Researcher: The target is a glutaredoxin domain-containing protein from Candidatus Pacearchaeota, possibly just one domain of it: MKIALYSIPNCIHAEAFKIFLKKNNLPHKEIKINNENIHELRKLSFQDKISILKVTKSHGITIFTGFNEYSLNLNIIEHIKKYNPKIRT

The binder is a nanobody, numbered sequentially along its chain, and it starts as: QVQLVESGGGSVQAGGSLRLSCAASGYTLSNYNMGWFRQAPGKEREGVAALSTRGGSTYYADSVKGRFTVSLDNAKNTVYLQMNSLKPEDTALYYCAAFPLGVITIDAEAPGAYWGQGTQVTVSA

Folding the sequences together gives this model.
């Protein structure tokens, strides 16, 4: 599982993503959005106002537009528990 | 009760086209993001296409890029998958699935809010 955060400056969603990832000991790559790379955010999520989290698994890609803890728990934490039953949180 | 119903499957020769439909009842599609998935006999389910229903963004698996197009008709509460230049390798049971807004995915293991029962597509050589 690979995790990339596309963070918009001063975005409360980006901070919430970081807190969630740190709390759950989930390593990630941060791509800080600026004028040179904002097209990458638009390509992935059809907008440029909200930070996104891109999660790549062997089975495909999931893009979270904005922070939602319930969706992240279901798609990341429950996935980890399913394939690594010895990991306890 | 909320349901997704796929239709438009069938048999076609290689190089042919089909259009699949996913009709929703019990809710409005604009409150979900949608995905198309498929499972061939003896294979794992795989993601085919995803649509952000409010933004119109689309995402495709590499194996179908340039051949398949996902679209939405809000008036009919229906999502379509236009499949062109079909190959025998496209033979599968095709499903649509609805995901929460803020989730766009072609991950076949992503938990969906709702799944259809599937429609069979068979492509002969």
């Amino acid at each position: 599982m690979k995790i990339a955060l596309y963070s918009i400056p001063n975005c409360i969603h980006a901070e919430a993503f970081k807190i969630f990832l740190k709390k759950n000991n989930l390593p990630h790559k941060e791509i800080k959005i600026n004028n040179e790379n904002i097209h990458e955010l638009r390509k992935l999520s059809f907008q440029d106002k909200i930070s996104i989290l891109k999660v790549t698994k062997s089975h495909g890609i999931t893009i979270f537009t904005g922070f939602n803890e319930y969706s992240l728990n279901l798609n990341i934490i429950e996935h980890i528990k399913k394939y690594n039953p010895k990991i306890r949180t | 009760q909320v349901q997704l119903v796929e239709s438009g499957g069938g048999s076609v020769q290689a190089g042919g086209s089909l259009r699949l439909s996913c009709a929703a009842s019990g809710y409005t599609l604009s409150n979900y993001n949608m995905g198309w998935f498929r499972q061939a006999p003896g294979k794992e389910r795989e993601g085919v296409a995803a649509l952000s229903t409010r933004g119109g963004s689309t995402y495709y698996a590499d194996s179908v890029k340039g051949r398949f197009t996902v679209s939405l008709d809000n008036a009919k509460n229906t999502v379509y998958l236009q499949m062109n230049s079909l190959k025998p390798e496209d033979t599968a049971l095709y499903y649509c699935a609805a995901f929460p807004l803020g989730v766009i995915t072609i991950d076949a293991e992503a938990p969906g809010a709702y799944w259809g029962q599937g429609t069979q597509v068979t492509v002969s050589a």

How does it sit?

Modeller: All the structures and outcomes here are computed predictions, plausible but unverified by measurement. The binder's CDR3 runs along a target strand, with Gly102, Ile104 and Ile106 pairing backbone to backbone with the target's Thr65, Ile63 and Ile61. Between them, Val103 rests against Phe64, and Thr105 hydrogen-bonds to Thr62 and the Ile61 backbone. Further along, the binder's Asp107 forms a salt bridge with Lys57, Glu109 hydrogen-bonds to His59 and Tyr83, and Pro111 leans on helix residues Leu74 and Asn75. From CDR2, Ser57 touches the target's Phe46 and Tyr59 meets Ile63. This design is our initial reference.

Researcher: Verdict on Thr28Ser?

Modeller: Neutral, by prediction. This CDR1 position makes no lasting contact with the target as either residue, so the missing methyl group seems to cost nothing.

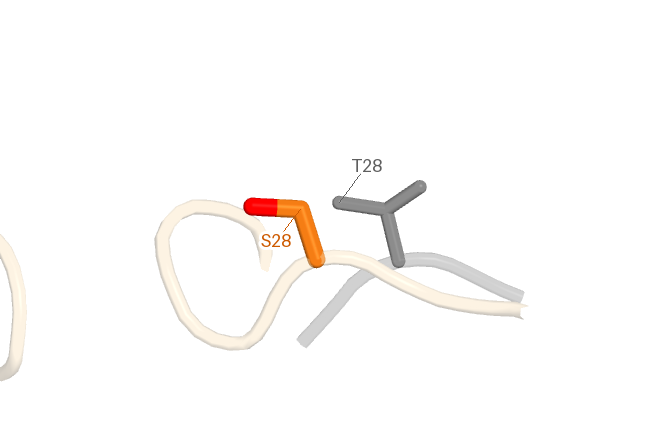
Thr28Ser, with no target residue near enough to draw; close-ups show the old side chain in gray, the new one in orange and target residues in blue. Only one of the repeated predictions is pictured each time, with dashes for its possible hydrogen bonds; the description keeps to bonds found in a majority of the models.

Researcher: Is Tyr59Ser harmful or helpful?

Modeller: Harmful, the prediction says. The binder's tyrosine ring lies against the target's Ile63, whereas serine keeps no steady contact. It is probably too short to cover that hydrophobic side chain.

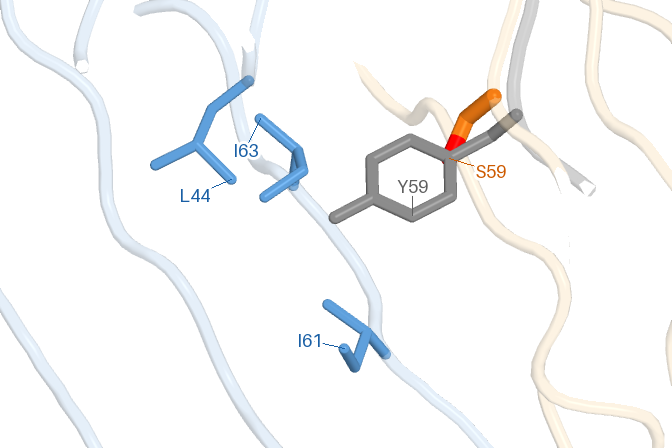
Tyr59Ser beside the target's Leu44, Ile61 and Ile63.

Researcher: Does the Thr105Lys mutant bind more tightly than the reference?

Modeller: No, predicted binding is far weaker. Threonine sits snugly against the target's Thr62, hydrogen-bonding to it and to the Ile61 backbone. With lysine there is no reliable binding pose, so I can only infer that a long, charged chain cannot replace a compact hydroxyl-bearing one amid the strand pairing.

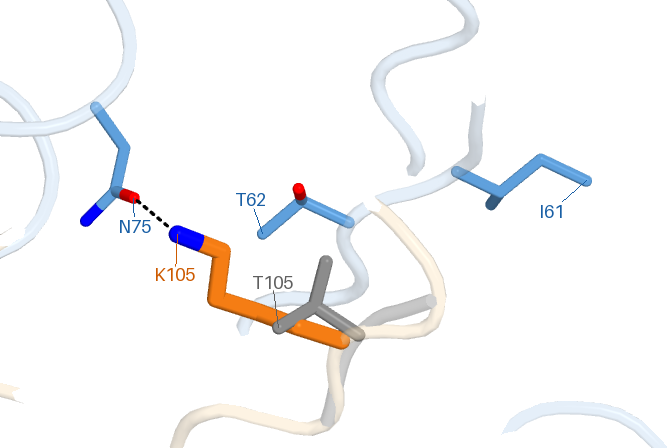
Thr105Lys with the target's Ile61, Thr62 and Asn75.

Researcher: What consequence does Asp107Trp have for binding?

Modeller: It is expected to become much weaker. The aspartate pairs with the target's Lys57 and lies close against Gly60. Tryptophan removes the charge and adds a large ring, and the mutant has no convincing placement. Either change could be responsible.

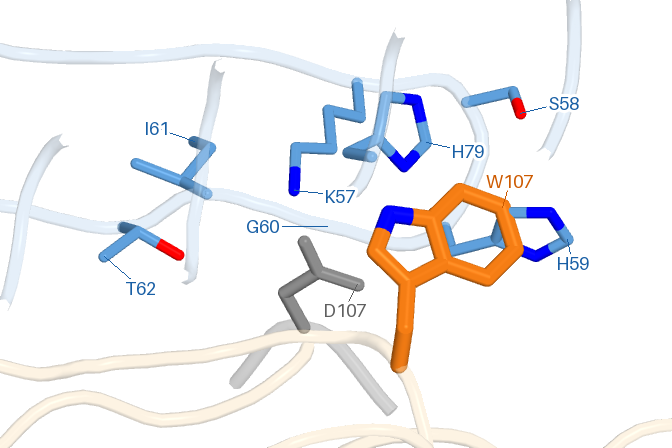
Asp107Trp, overlaid on the earlier design's pose, with the target's Lys57, His59 and Gly60.

Researcher: Verdict on Asp107Gln?

Modeller: Strongly detrimental in the prediction. Glutamine is polar and much smaller than tryptophan, yet the pose is again uncertain. It can hydrogen-bond but cannot form a salt bridge with the target's Lys57, which points toward charge as the missing ingredient.

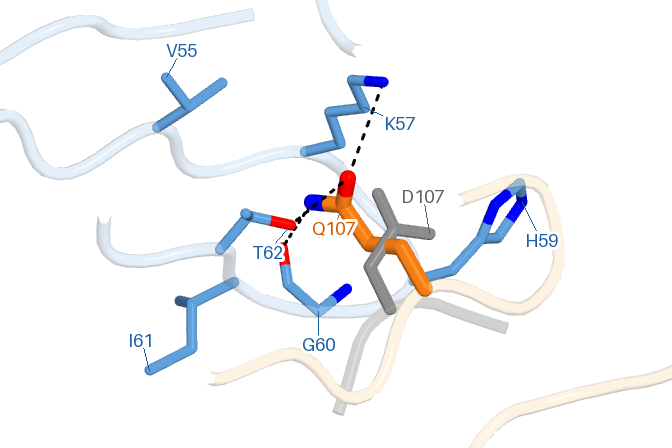
Asp107Gln near the target's Lys57, His59 and Gly60.

Researcher: Is Asp107Arg harmful or helpful?

Modeller: Very harmful, as modelled. It puts a positive charge where aspartate faced the target's positive Lys57, and no dependable pose emerges. Repulsion may add to the loss of the salt bridge.

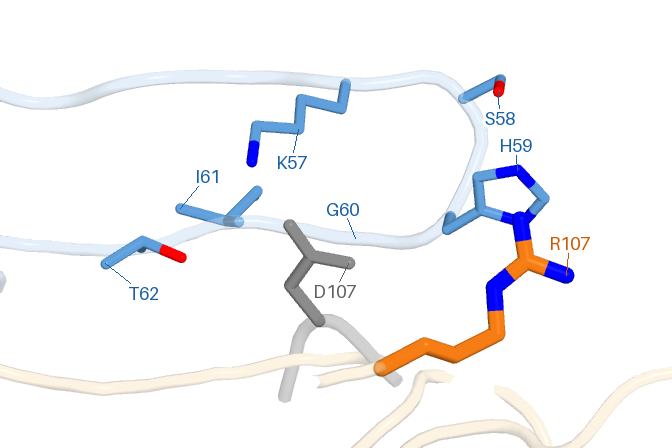
Asp107Arg, overlaid on the earlier design's pose, with the target's Lys57, His59 and Gly60.

Researcher: Does Pro111Val bind more tightly than the reference?

Modeller: No, predicted binding is essentially unchanged. Valine keeps proline's contact with the target's Leu74 and trades the packing against Asn75 for a hydrogen bond from its backbone. Meanwhile the binder's Glu109 lets go of His59. A small nonpolar substitute seems adequate, and the reference keeps proline.

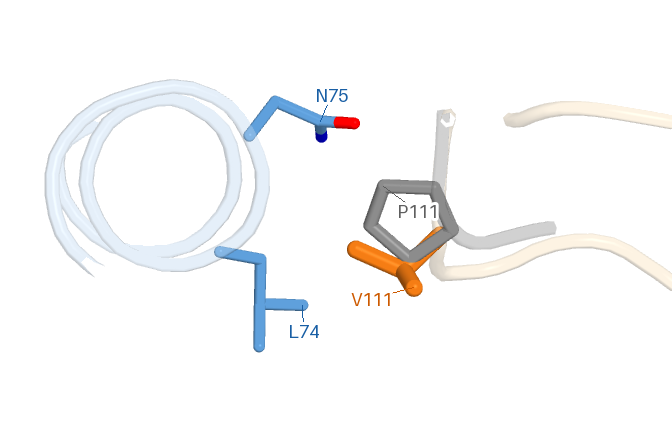
Pro111Val against the target's Leu74 and Asn75.

Researcher: What does Tyr59Lys do to binding?

Modeller: It is predicted to weaken it. Lysine reaches the backbone of the target's Lys43 with a hydrogen bond and brushes Phe46, but gives up the contact with Ile63. The new contacts apparently don't repay what the ring provided.

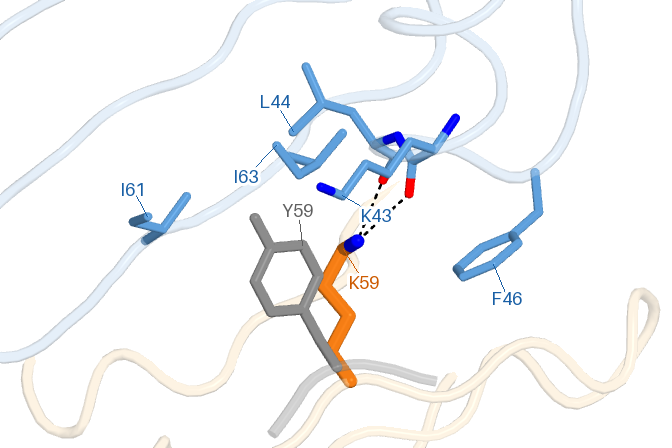
Tyr59Lys among the target's Lys43, Phe46 and Ile63.

Researcher: Verdict on Thr105Ile/Glu109Gly?

Modeller: Severely detrimental, by prediction, with no trustworthy pose. Isoleucine is branched like threonine but lacks the hydroxyl for bonding to the target's Thr62 and Ile61. Glycine removes the side chain that reached His59 and Tyr83. Since they change together, I can't divide the blame.

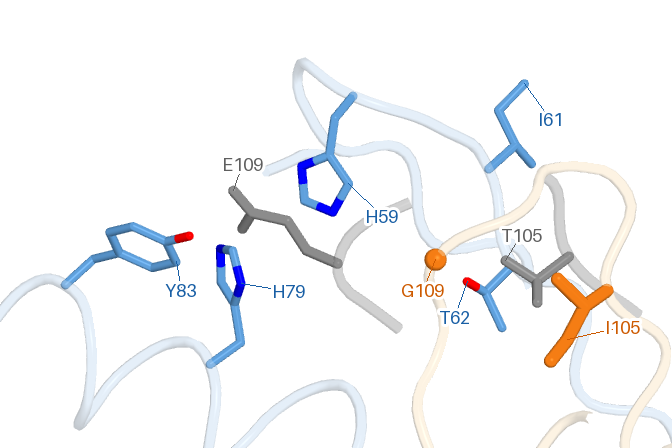
Thr105Ile/Glu109Gly with the target's His59, Ile61, Thr62 and Tyr83.

Researcher: Is Glu109Pro harmful or helpful?

Modeller: Harmful, on the computed evidence. Glutamate lies against the target's His59 and Tyr83 and hydrogen-bonds to both, while proline holds neither. The binder's Ser57 also slips off Phe46. Lost reach may explain it, as may proline's constraint on the loop.

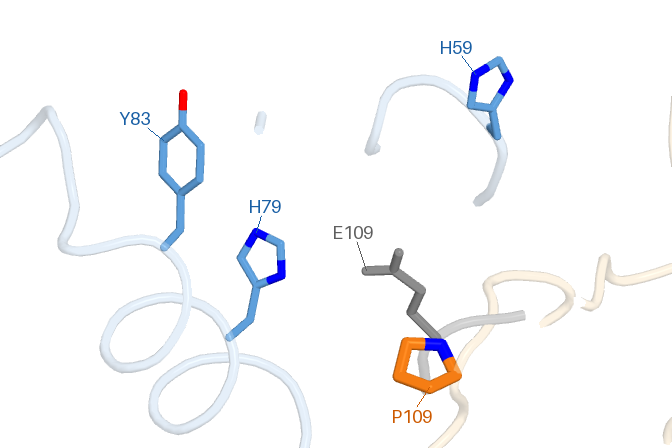
Glu109Pro near the target's His59, His79 and Tyr83.

Researcher: Does Ala110Gly bind more tightly than the reference?

Modeller: No, it is expected to bind about the same. Alanine only grazes the target's Thr62 and Asn75, and glycine grazes Asn75 alone. The binder's Asp107 draws against Lys57 and gains hydrogen bonds to His59 and Asn75, while Glu109 loosens from His59 and Tyr83, and Pro111 from Asn75. These shifts seem to cancel, and alanine stays.

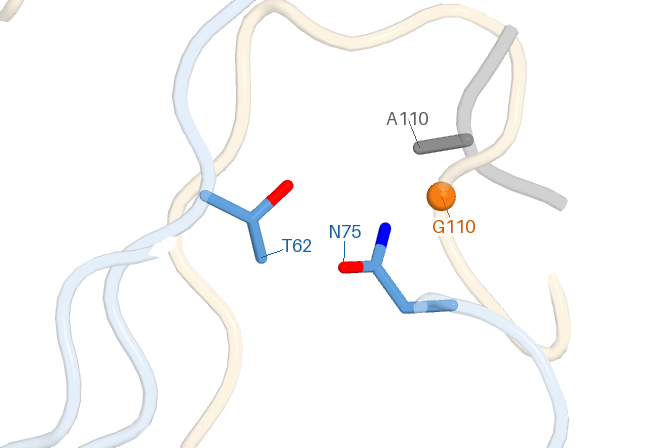
Ala110Gly beside the target's Thr62 and Asn75.

Researcher: What consequence does Asp107Gly have?

Modeller: Predicted binding becomes far weaker, and the pose is unresolved. Glycine brings neither bulk nor a repelling charge, so crowding cannot explain every loss here. What all these substitutes lack is the carboxylate that pairs with the target's Lys57.

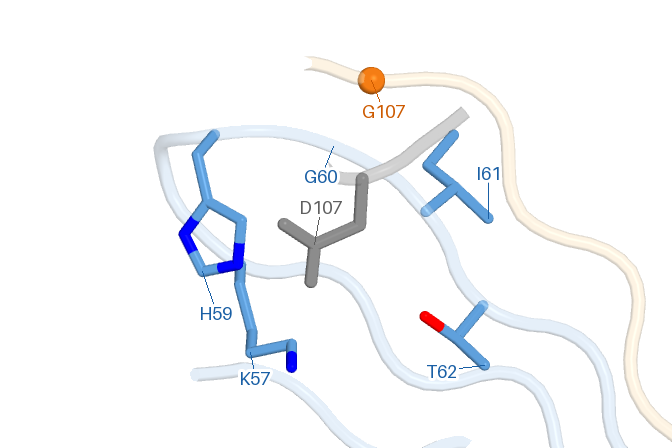
Asp107Gly with the target's Lys57, His59 and Gly60.

Researcher: Verdict on Thr105Trp?

Modeller: Highly detrimental, as computed, again without a credible pose. Like lysine, tryptophan is much larger than threonine and lacks its hydroxyl. The site beside the target's Ile61 and Thr62 probably needs a small hydrogen-bonding side chain.

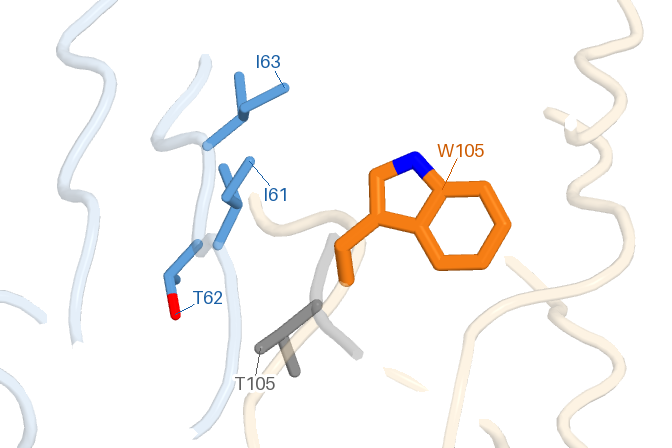
Thr105Trp beside the target's Ile61, Thr62 and Ile63.

Researcher: Is Gly102Asp harmful or helpful?

Modeller: Helpful, the prediction says. Glycine offers only its backbone hydrogen bond to the target's Thr65. Aspartate keeps that, nestles against Asn68 and hydrogen-bonds to Ser71. A short polar side chain appears to suit these polar neighbours at the end of the paired strand. This mutant becomes the reference.

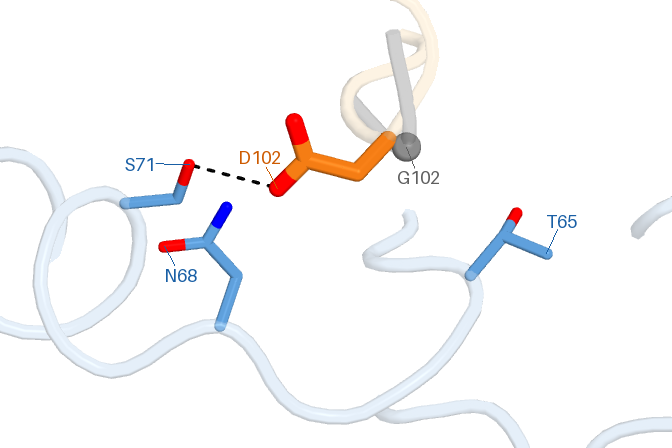
Gly102Asp with the target's Thr65, Asn68 and Ser71.

Researcher: Does Tyr59Arg/Ile106Asp bind more tightly than that reference?

Modeller: Yes, it is predicted to, and both mutations carry forward. In the Asp102 design, the binder's Tyr59 touches the target's Leu44 and Ile63 and hydrogen-bonds to the Leu44 backbone. Arginine retains only the hydrogen bond. Asp106 preserves the backbone pairing with Ile61 and adds a side-chain hydrogen bond to that residue's backbone.

Elsewhere, the binder's Glu44 bonds to the target's His59, Ser52 meets Phe46, and Ile104 meets Ser45. The extra bond from Asp106 is an attractive explanation, but neither mutation appears alone, so the credit goes to the pair.

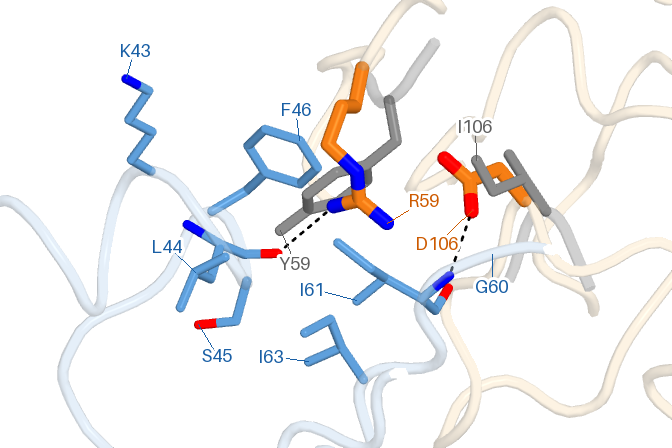
Tyr59Arg/Ile106Asp with the target's Leu44, Ile61 and Ile63.

Researcher: What consequence does Asp102Gly/Ala113Ile have?

Modeller: Modelled binding becomes much weaker. Glycine keeps the backbone bond to the target's Thr65 but surrenders Asn68 and Ser71. Position 113 has no stable target contact before or after. The binder's Arg59 gains a bond to the Lys43 backbone, and its Glu44 loses His59. The drop fits the earlier benefit of Asp102, though Ile113 could contribute indirectly.

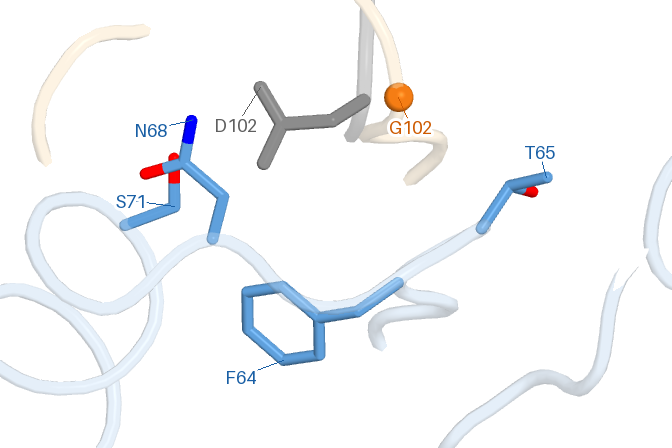
The Asp102Gly mutation near the target's Thr65, Asn68 and Ser71.

Researcher: Verdict on Asp102Phe/Asp106Glu?

Modeller: Strongly detrimental, by prediction. Both positions keep their backbone pairing. Phenylalanine spreads over the target's Gly66, Asn68 and Ser71 but cannot make the hydrogen bond to Ser71. The longer glutamate loses aspartate's side-chain bond to the Ile61 backbone. Well-placed hydrogen bonds may matter more here than added surface, although I can't separate the mutations.

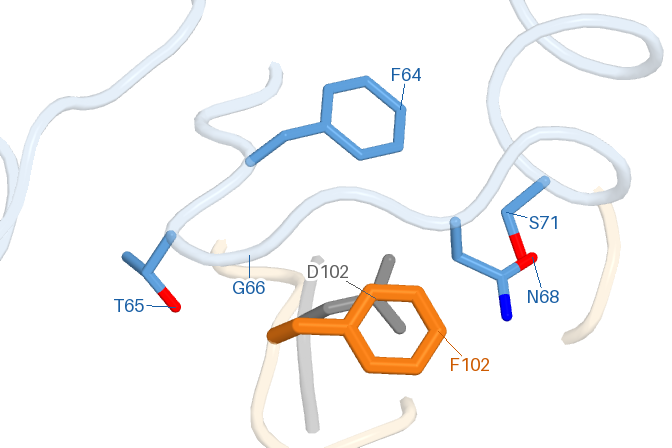
The Asp102Phe mutation with the target's Gly66, Asn68 and Ser71.

Researcher: Is Glu109Arg harmful or helpful?

Modeller: Helpful, as computed, and it joins the reference. By this stage glutamate touches and hydrogen-bonds to the target's His59. Arginine keeps just the touch, and the binder's Glu44 loses its bond to His59 too. The contacts don't explain the gain. Conceivably a positive charge offsets the neighbouring Asp106 and Asp107 in the binder's loop.

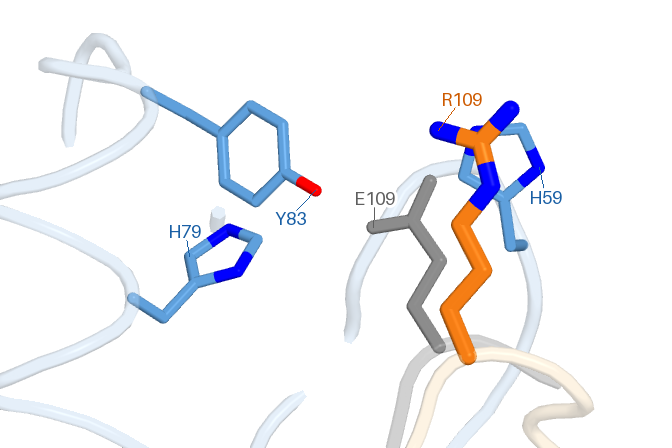
Glu109Arg near the target's His59, His79 and Tyr83.

Researcher: Does Val103Thr/Pro111Tyr bind more tightly than the reference?

Modeller: No, predicted binding is far weaker, and the mutant finds no secure pose. Threonine puts a hydroxyl where valine met the target's hydrophobic Phe64. Tyrosine puts a large ring where proline fitted against Leu74 and Asn75. Polarity, crowding or both could be the cause.

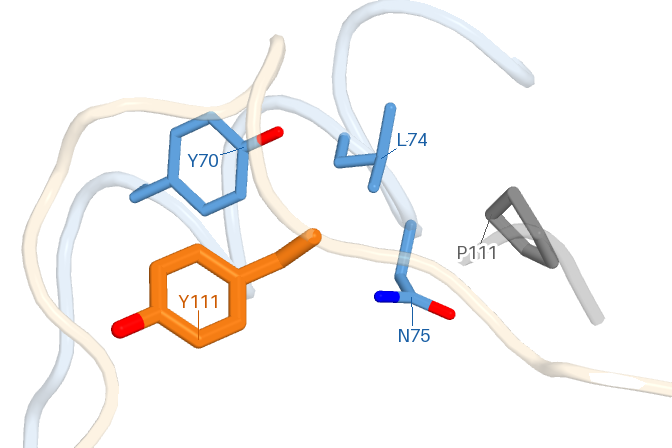
The Pro111Tyr mutation, overlaid on the earlier design's pose, with the target's Tyr70, Leu74 and Asn75.

Researcher: Which design comes out best overall?

Modeller: The one carrying Tyr59Arg/Gly102Asp/Ile106Asp/Glu109Arg. It is predicted to bind far better than the start, with a confidently modelled interface. Its sequence is: QVQLVESGGGSVQAGGSLRLSCAASGYTLSNYNMGWFRQAPGKEREGVAALSTRGGSTRYADSVKGRFTVSLDNAKNTVYLQMNSLKPEDTALYYCAAFPLDVITDDARAPGAYWGQGTQVTVSA

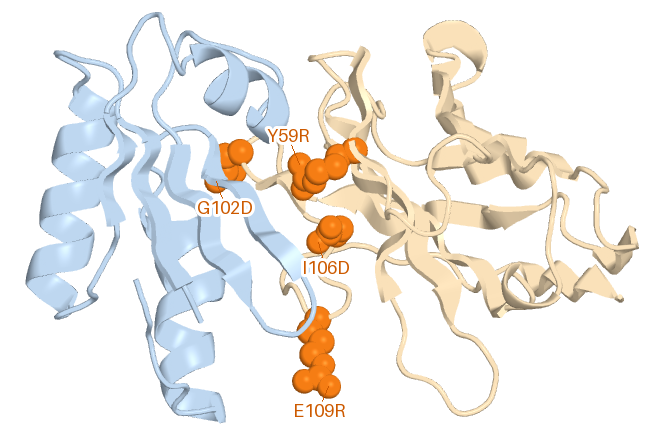
The whole final complex, with the target in pale blue, the binder in pale orange and side chains that differ from the start as orange spheres.

Researcher: What does this target want from a binder?

Modeller: The predictions favor a CDR3 whose backbone pairs with the target's Ile61, Ile63 and Thr65. Along it, they favor Thr105 for hydrogen bonds to Thr62 and Ile61, Asp107 for the salt bridge with Lys57, and Asp102 for Asn68 and Ser71. Asp106 fits that pattern of short polar side chains, though its benefit appears only together with Arg59.

The nonpolar contacts come from compact residues, with the binder's Val103 against Phe64, Ile104 against Ser45, and proline or valine at 111 against Leu74. Arginine is favored at 109, beside the target's His59, for unclear reasons. In CDR2, Ser52 and Ser57 cover the target's Phe46, while Arg59 ends up with no steady contact.

The predictions argue against large side chains at binder position 105, losing the negative charge at 107, proline at 109, and serine or lysine in place of Tyr59. They also caution against an aromatic residue at 102 or 111, glutamate at 106 and a polar residue at 103, though that evidence comes only from paired mutations.